The target is a bacterial DUF1428 domain-containing protein.

Target sequence: MAYYDFAVIPVRTSNLAAYRKMVKQGAAAWKRCGALEYVEAIGDGLTPGKRTSFPRSVKAKPDETVGVALLKFKNKAARNKAWKLIMKDPFMNQFDGKTMPFDGKRMFFGGFKPIGGF

Starting nanobody, numbered sequentially along the chain: QVQLVESGGGLVQAGGSLRLSCTASGYKRTFGVMAWYRQAPGKERELVAAIFSFGFAQYADSVKGRFTISRDNTKNTVSLQMDSLKPEDTAVYYCNAFRYDTKIKKMYDFWGQGTQVTVSS

The two are predicted to dock like this:
Amino acid sequence: MAYYDFAVIPVRTSNLAAYRKMVKQGAAAWKRCGALEYVEAIGDGLTPGKRTSFPRSVKAKPDETVGVALLKFKNKAARNKAWKLIMKDPFMNQFDGKTMPFDGKRMFFGGFKPIGGF
Amino acid sequence: QVQLVESGGGLVQAGGSLRLSCTASGYKRTFGVMAWYRQAPGKERELVAAIFSFGFAQYADSVKGRFTISRDNTKNTVSLQMDSLKPEDTAVYYCNAFRYDTKIKKMYDFWGQGTQVTVSS
């Protein structure tokens, strides 16, 4: 049964070029680590919401947009293996705190089991 | 040169707790991943736990639910809280971090000297 990780990420709009570069490097890295799919998308006209919304979920600042990411794996075992492999990958080990194009403290993510679709 | 220094090891009875700490010096940036490994006599060094700079943590199956890894990125410190310790946890524990230099395309790995953890029955 396939397994998914989903993430919601605050991305400063001035950092979008660096973020796109990171995504390209990440696509190669996650493929090396056995991911079946890797998708990143940036918000387009997201509503700010009163109680909850994509911007509120990550406490997005006025100069930020929201990224969403998807990783697909063959199964949960493949997902767990991929995360062990990525920790030693050049992609994950080239950043310092000043060169990260997003705020890791406010992002969140988790694993999901599919329940349907095509 | 980057130097990793562990502390907090020692002797403890089964069921007890210990907290390991590791601080990186000589590196003013944040590591992408910091980790704890352990090596028991006659065995290969094995990953115990790792934590990414964005807070995601991974654990070996043998320590899940008993050990908790955490980090302070501003101090380049990683800690391992070890609860419900078992004799099988007896090992030298090593702090580890990696850095990839994009200019020369070289991976650097850094290891601490190790700290002994001994769990008596």

All structures here are models, and every effect on binding is a prediction drawn from them, not a measurement.

The first variant, R99Q/Y100H/M107A, alters the binder's CDR3. R99 hydrogen-bonds to the backbone of target Q94 and F95. Y100 and M107 rest on target P90 and N93, with Y100 also reaching Q94 and bonding backbone to backbone with N93. The swaps are predicted to be tolerated, and the starting design remains the reference. Those hydrogen bonds vanish and A107 loses contact, but H100 still covers P90 and N93. A new bond from binder Y27 to target D96 may compensate.

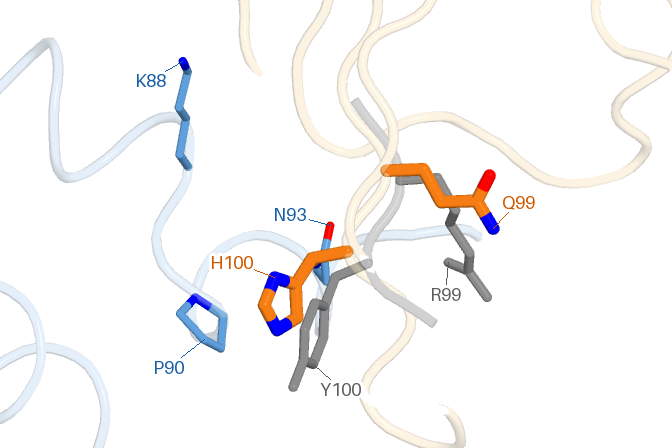
Y100H and R99Q near target K88, P90 and N93, with the old binder overlaid on the new pose (old side chains gray, new ones orange, target residues blue). Here and below, any dashes link polar atoms that lie close in one sampled model; the text counts only contacts that most of the models share.

T102N replaces a CDR3 threonine lying against target Q94. It is predicted to be harmless, and the reference stands. Asparagine only grazes Q94, suggesting that this contact contributes little.

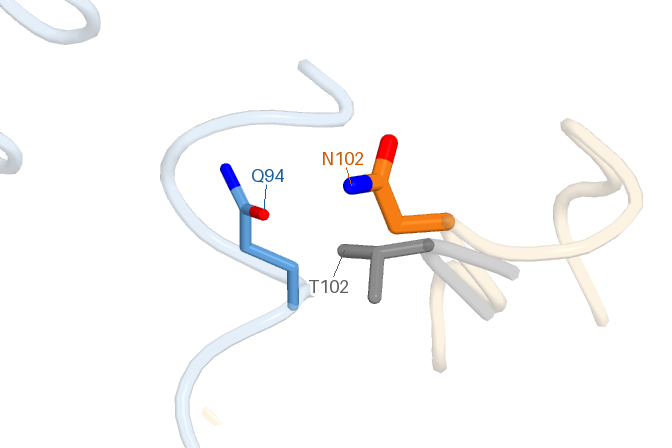
T102N beside target Q94.

F54Y adds a hydroxyl to a CDR2 ring that meets target W83, G104 and M107. The predicted effect is neutral, so the swap is not kept. Tyrosine trades W83 for target M100 and F102, apparently an even exchange of nonpolar surfaces.

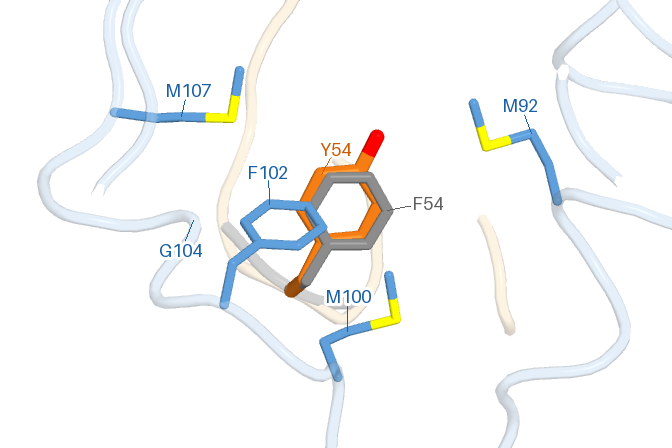
F54Y among target M100, F102, G104 and M107, with the old binder overlaid on the new pose.

F56Y makes the same change to the CDR2 ring lying against target W83 and F109. It is predicted to improve binding and becomes the reference. Tyrosine retains both aromatic neighbors and hydrogen-bonds to target R79. The likely advantage is a polar bond gained at no cost in packing.

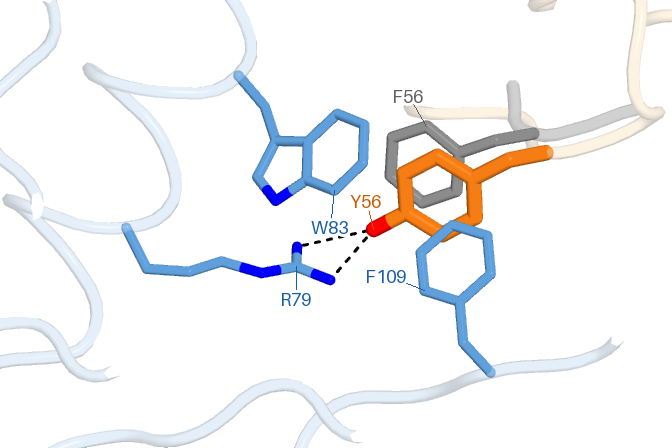
F56Y with target R79, W83 and F109.

F52L changes the CDR2 residue nestled among target W83, I86, M87 and M92. The swap is predicted to be damaging and is dropped. Leucine no longer reaches I86, and binder framework residue L47 parts from target M87. This hydrophobic patch probably needs the breadth of a ring.

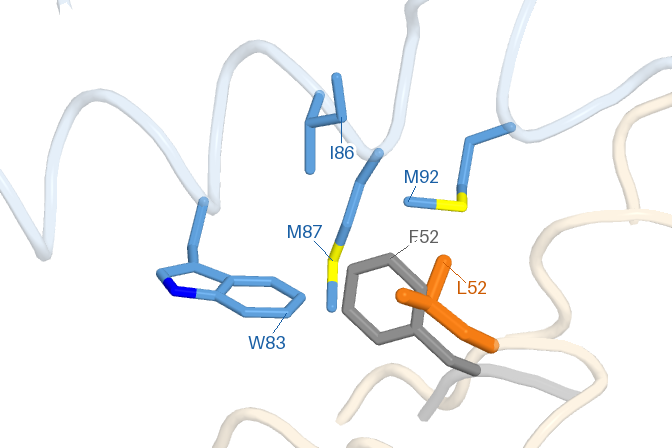
F52L among target W83, I86, M87 and M92.

A50I/Y100H/M107W pairs a CDR2 swap, where A50 touches target M87, with changes to the CDR3 residues covering target P90 and N93. The predicted effect is strongly negative, and the reference holds. The binder shifts: I50 still meets M87, but binder V33 and L47 lose it, and W107 lies against target K88 instead. Since Y100H was tolerated in earlier company, added bulk at 50 or 107 is the likelier cause.

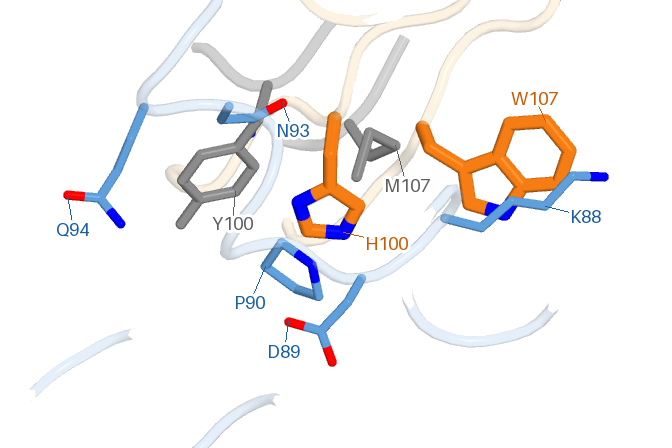
Y100H and M107W near target K88, P90, N93 and Q94.

R99Q now comes alone, replacing an arginine that in the current reference only brushes target N93. It is predicted to impair binding and is set aside. Glutamine brushes N93 too, while binder F54 loses target W83. The local contacts do not explain the result, and the same swap was tolerated within the first variant.

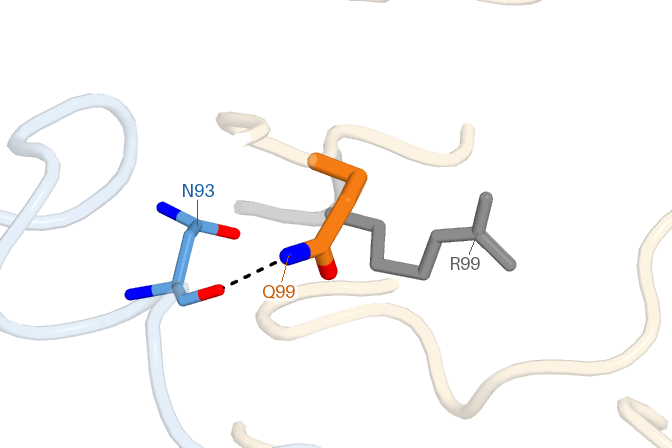
R99Q beside target N93.

F52I/Y56N/M107K changes the binder's ring in the hydrophobic patch, the tyrosine bonded to target R79, and the methionine on target P90 and N93. The combination is predicted to be harmful and is not retained. In a shifted pose, I52 keeps only target M87 and M92, N56 keeps only F109, and K107 finds no lasting partner. Binder positions 52, 54 and 56 all lose target W83, a plausible cause, though no single swap can be blamed.

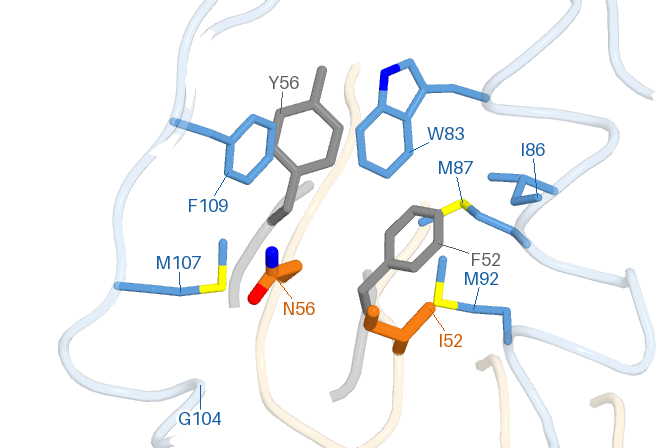
F52I and Y56N near target W83, I86, M87, M92 and F109.

F52N/Y56F/Q58D alters three CDR2 residues that touch target W83, including the R79-bonded tyrosine. It is predicted to impair binding severely and is discarded. Modeling yields no reliable arrangement, so new contacts cannot be read. Reverting Y56 removes a useful hydroxyl, and a polar asparagine at 52 probably suits the hydrophobic patch poorly.

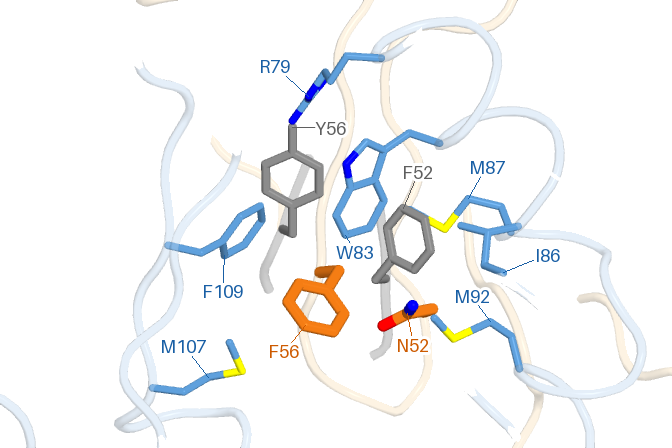
Y56F and F52N with target R79, W83, I86, M87 and F109.

R29T/F98A/Y100S shrinks binder R29, which lies on target D96 from CDR1, F98, which meets target K88 and N93, and Y100, which spans target P90, N93 and Q94. The predicted effect is negative, leaving the reference in place. T29 only skims D96 and G97, A98 keeps just K88, and S100 bonds to the K88 backbone while retaining P90 and a bond to N93. The pose moves and binder F52 loses target I86 and M87, so the large side chains may collectively help seat the binder.

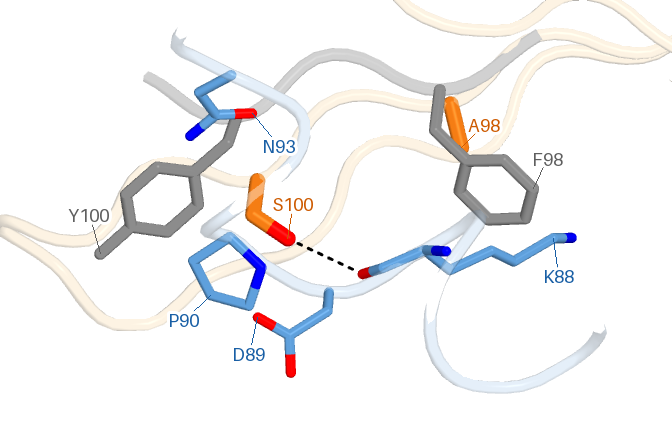
Y100S and F98A near target K88, P90 and N93, with the old binder overlaid on the new pose.

Q58D alone replaces the CDR2 glutamine resting on target W83. It is predicted to be tolerated, without displacing the reference. Aspartate gives up W83 and forms a salt bridge with target K84, seemingly a balanced trade. This points to the swaps at 52 and 56 as the trouble in F52N/Y56F/Q58D.

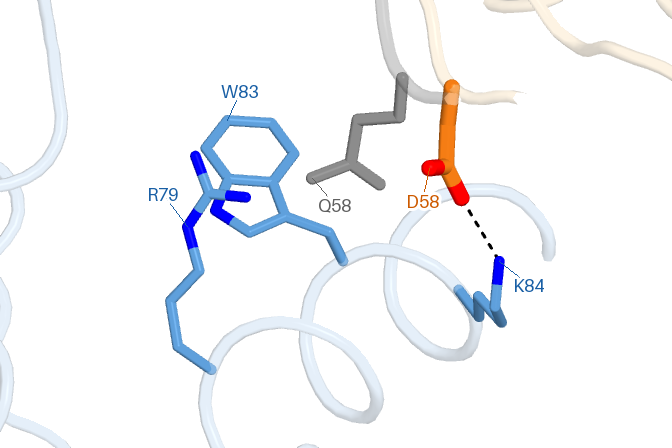
Q58D near target R79, W83 and K84.

R29G/F98R/R99Q changes the binder's contacts with target D96, with K88 and N93, and, marginally, with N93 again. The variant is predicted to be damaging and is not adopted. G29 loses touch with the target, R98 hydrogen-bonds to N93 and the M87 backbone, and Q99 to the Q94 backbone. These bonds apparently fail to repay the lost hydrophobic contacts, as binder V33 and L47 leave M87 and F52 leaves I86.

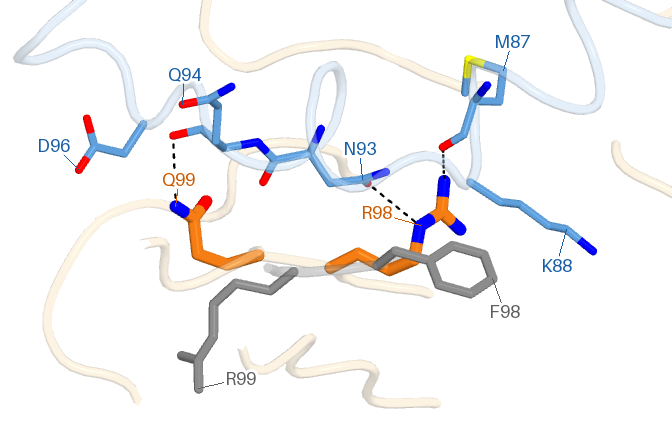
F98R and R99Q near target M87, K88, N93 and Q94.

T30R/S53A/Y100E replaces binder T30, lightly touching target F95 to G97, S53, just reaching target M100, and Y100, spread over target P90, N93 and Q94. It is predicted to impair binding, so the reference stays. R30 remains peripheral but nears target K98, another positive charge, and A53 meets F95. E100 hydrogen-bonds to N93 but abandons P90 and Q94. Losing the ring's cover over the proline may contribute.

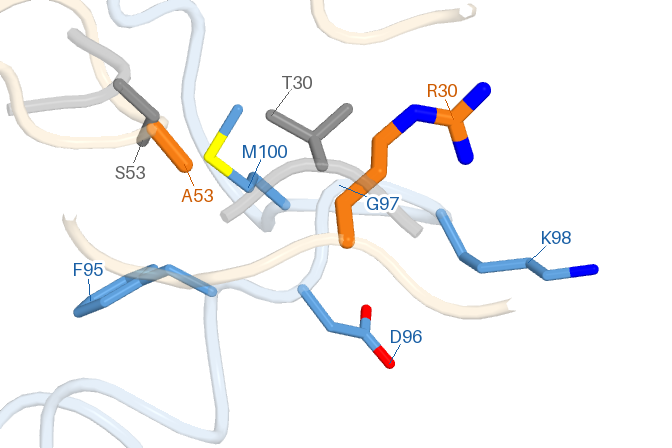
T30R and S53A near target F95, D96, G97, K98 and M100.

G32N/F54Y/Y100H combines a CDR1 swap, at a glycine close to target M92 and N93, with changes to the rings lying on target W83 and P90. It is predicted to be very harmful and is rejected. No dependable binding geometry emerges. Because the other two swaps were tolerated in earlier settings, suspicion falls on G32N: the loop may need glycine's small size or flexibility.

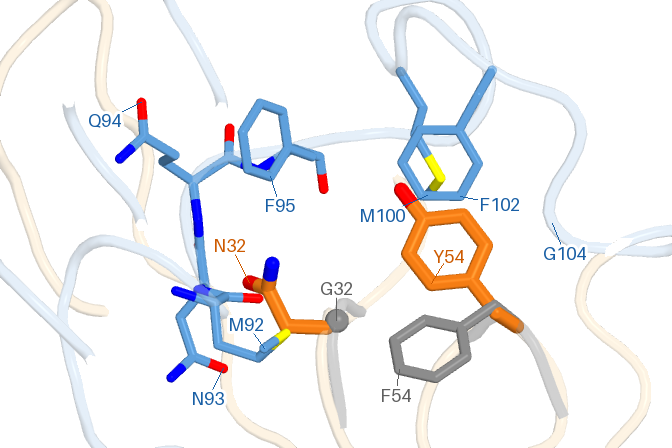
F54Y and G32N near target M92, N93, F95 and M100, with the variant overlaid on the reference's pose.

V33W enlarges the CDR1 valine that touches target M87. The predicted effect is strongly negative, and valine stays. Tryptophan contacts target M87 and K88 and bonds to the M87 backbone, but binder F52 loses target I86, F54 loses W83, and R29 comes off D96. The bulky ring probably wedges its neighbors out of place.

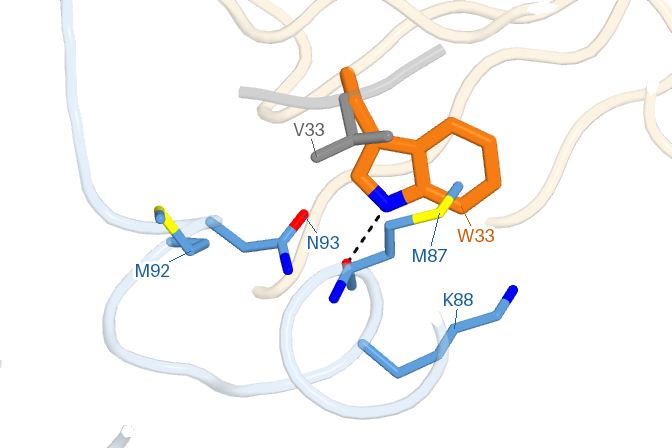
V33W near target M87, K88, M92 and N93.

Q58D/F98R/R99K changes binder residues that touch, respectively, target W83, K88 and N93, and the fringe of N93. The set is predicted to be advantageous and becomes the reference. D58 forms its salt bridge with target K84, R98 stays against N93 despite the nearby positive K88, and K99 bonds to the Q94 backbone. Binder T30 also gains a backbone bond with target D96. Q58D alone was neutral, so the gain probably involves the CDR3 swaps or the combination.

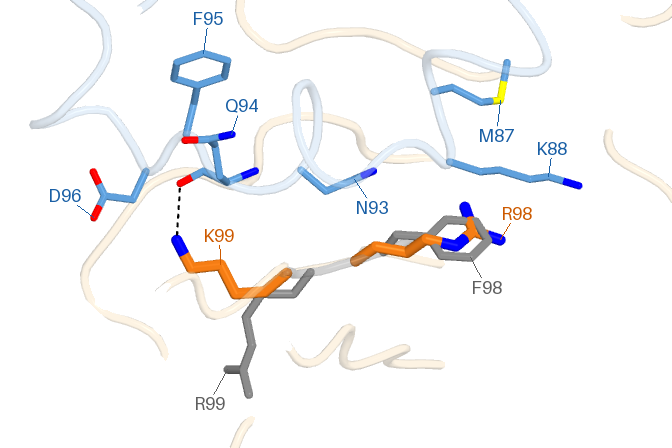
F98R and R99K near target K88, N93, Q94 and F95.

T30Q/S53I/Y59F replaces binder T30, now backbone-bonded to target D96, along with S53 and Y59, which skim target M100 and K84 respectively. The variant is predicted to be helpful and takes over as the reference. Q30 keeps the backbone bond and adds contact with target G97, I53 settles against M100, and F59 stays marginal. Binder G32 gains a backbone bond with target F95, while K99 loses its bond to Q94. Better nonpolar contact and closer backbone pairing are plausible reasons, though no swap is isolated.

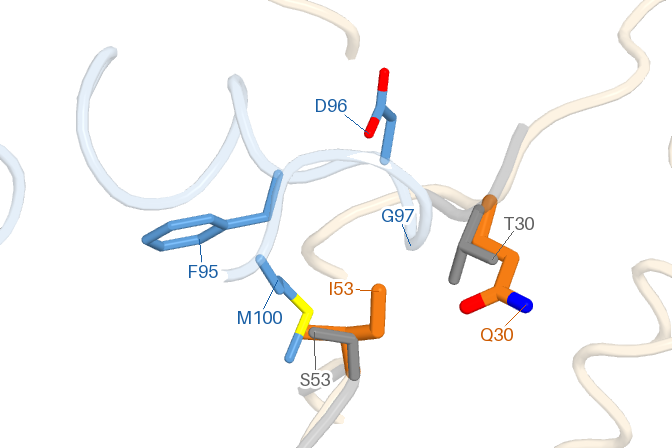
T30Q and S53I near target F95, D96, G97 and M100.

This design is the best overall. It carries T30Q/S53I/F56Y/Q58D/Y59F/F98R/R99K, has a confidently modeled interface, and is predicted to bind far better than the start.

Final sequence: QVQLVESGGGLVQAGGSLRLSCTASGYKRQFGVMAWYRQAPGKERELVAAIFIFGYADFADSVKGRFTISRDNTKNTVSLQMDSLKPEDTAVYYCNARKYDTKIKKMYDFWGQGTQVTVSS

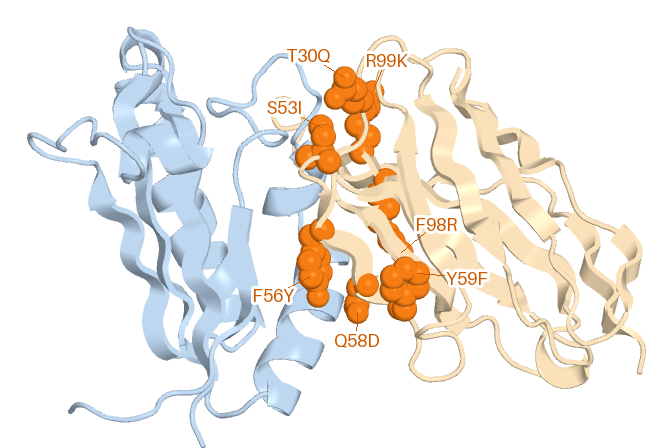
The final complex, with the target pale blue, the binder pale orange, and side chains that differ from the start as orange spheres.

The predictions favor a binder that covers target W83, I86, M87, M92 and F109 with aromatic CDR2 side chains: phenylalanine at 52, phenylalanine or tyrosine at 54, and tyrosine at 56, whose hydroxyl can reach target R79. Small nonpolar residues at binder 33 and 50 suit target M87, and glycine at 32 lies close against the target backbone.

Around this core, the favored design keeps binder R29 salt-bridged to target D96 and Y100 over target P90 and N93. It also has Q30 along the target loop at D96 and G97, I53 against target M100, D58 paired with target K84, and R98 and K99 in CDR3, all supported as parts of combinations. Binder 102 appears more forgiving.

The predictions argue against losing the ring at binder 52 and against bulk at 33. Less directly, they disfavor enlarging 32 or 50 and shrinking 29 or 100. New hydrogen bonds are not predicted to rescue a design that loosens its hold on the hydrophobic core.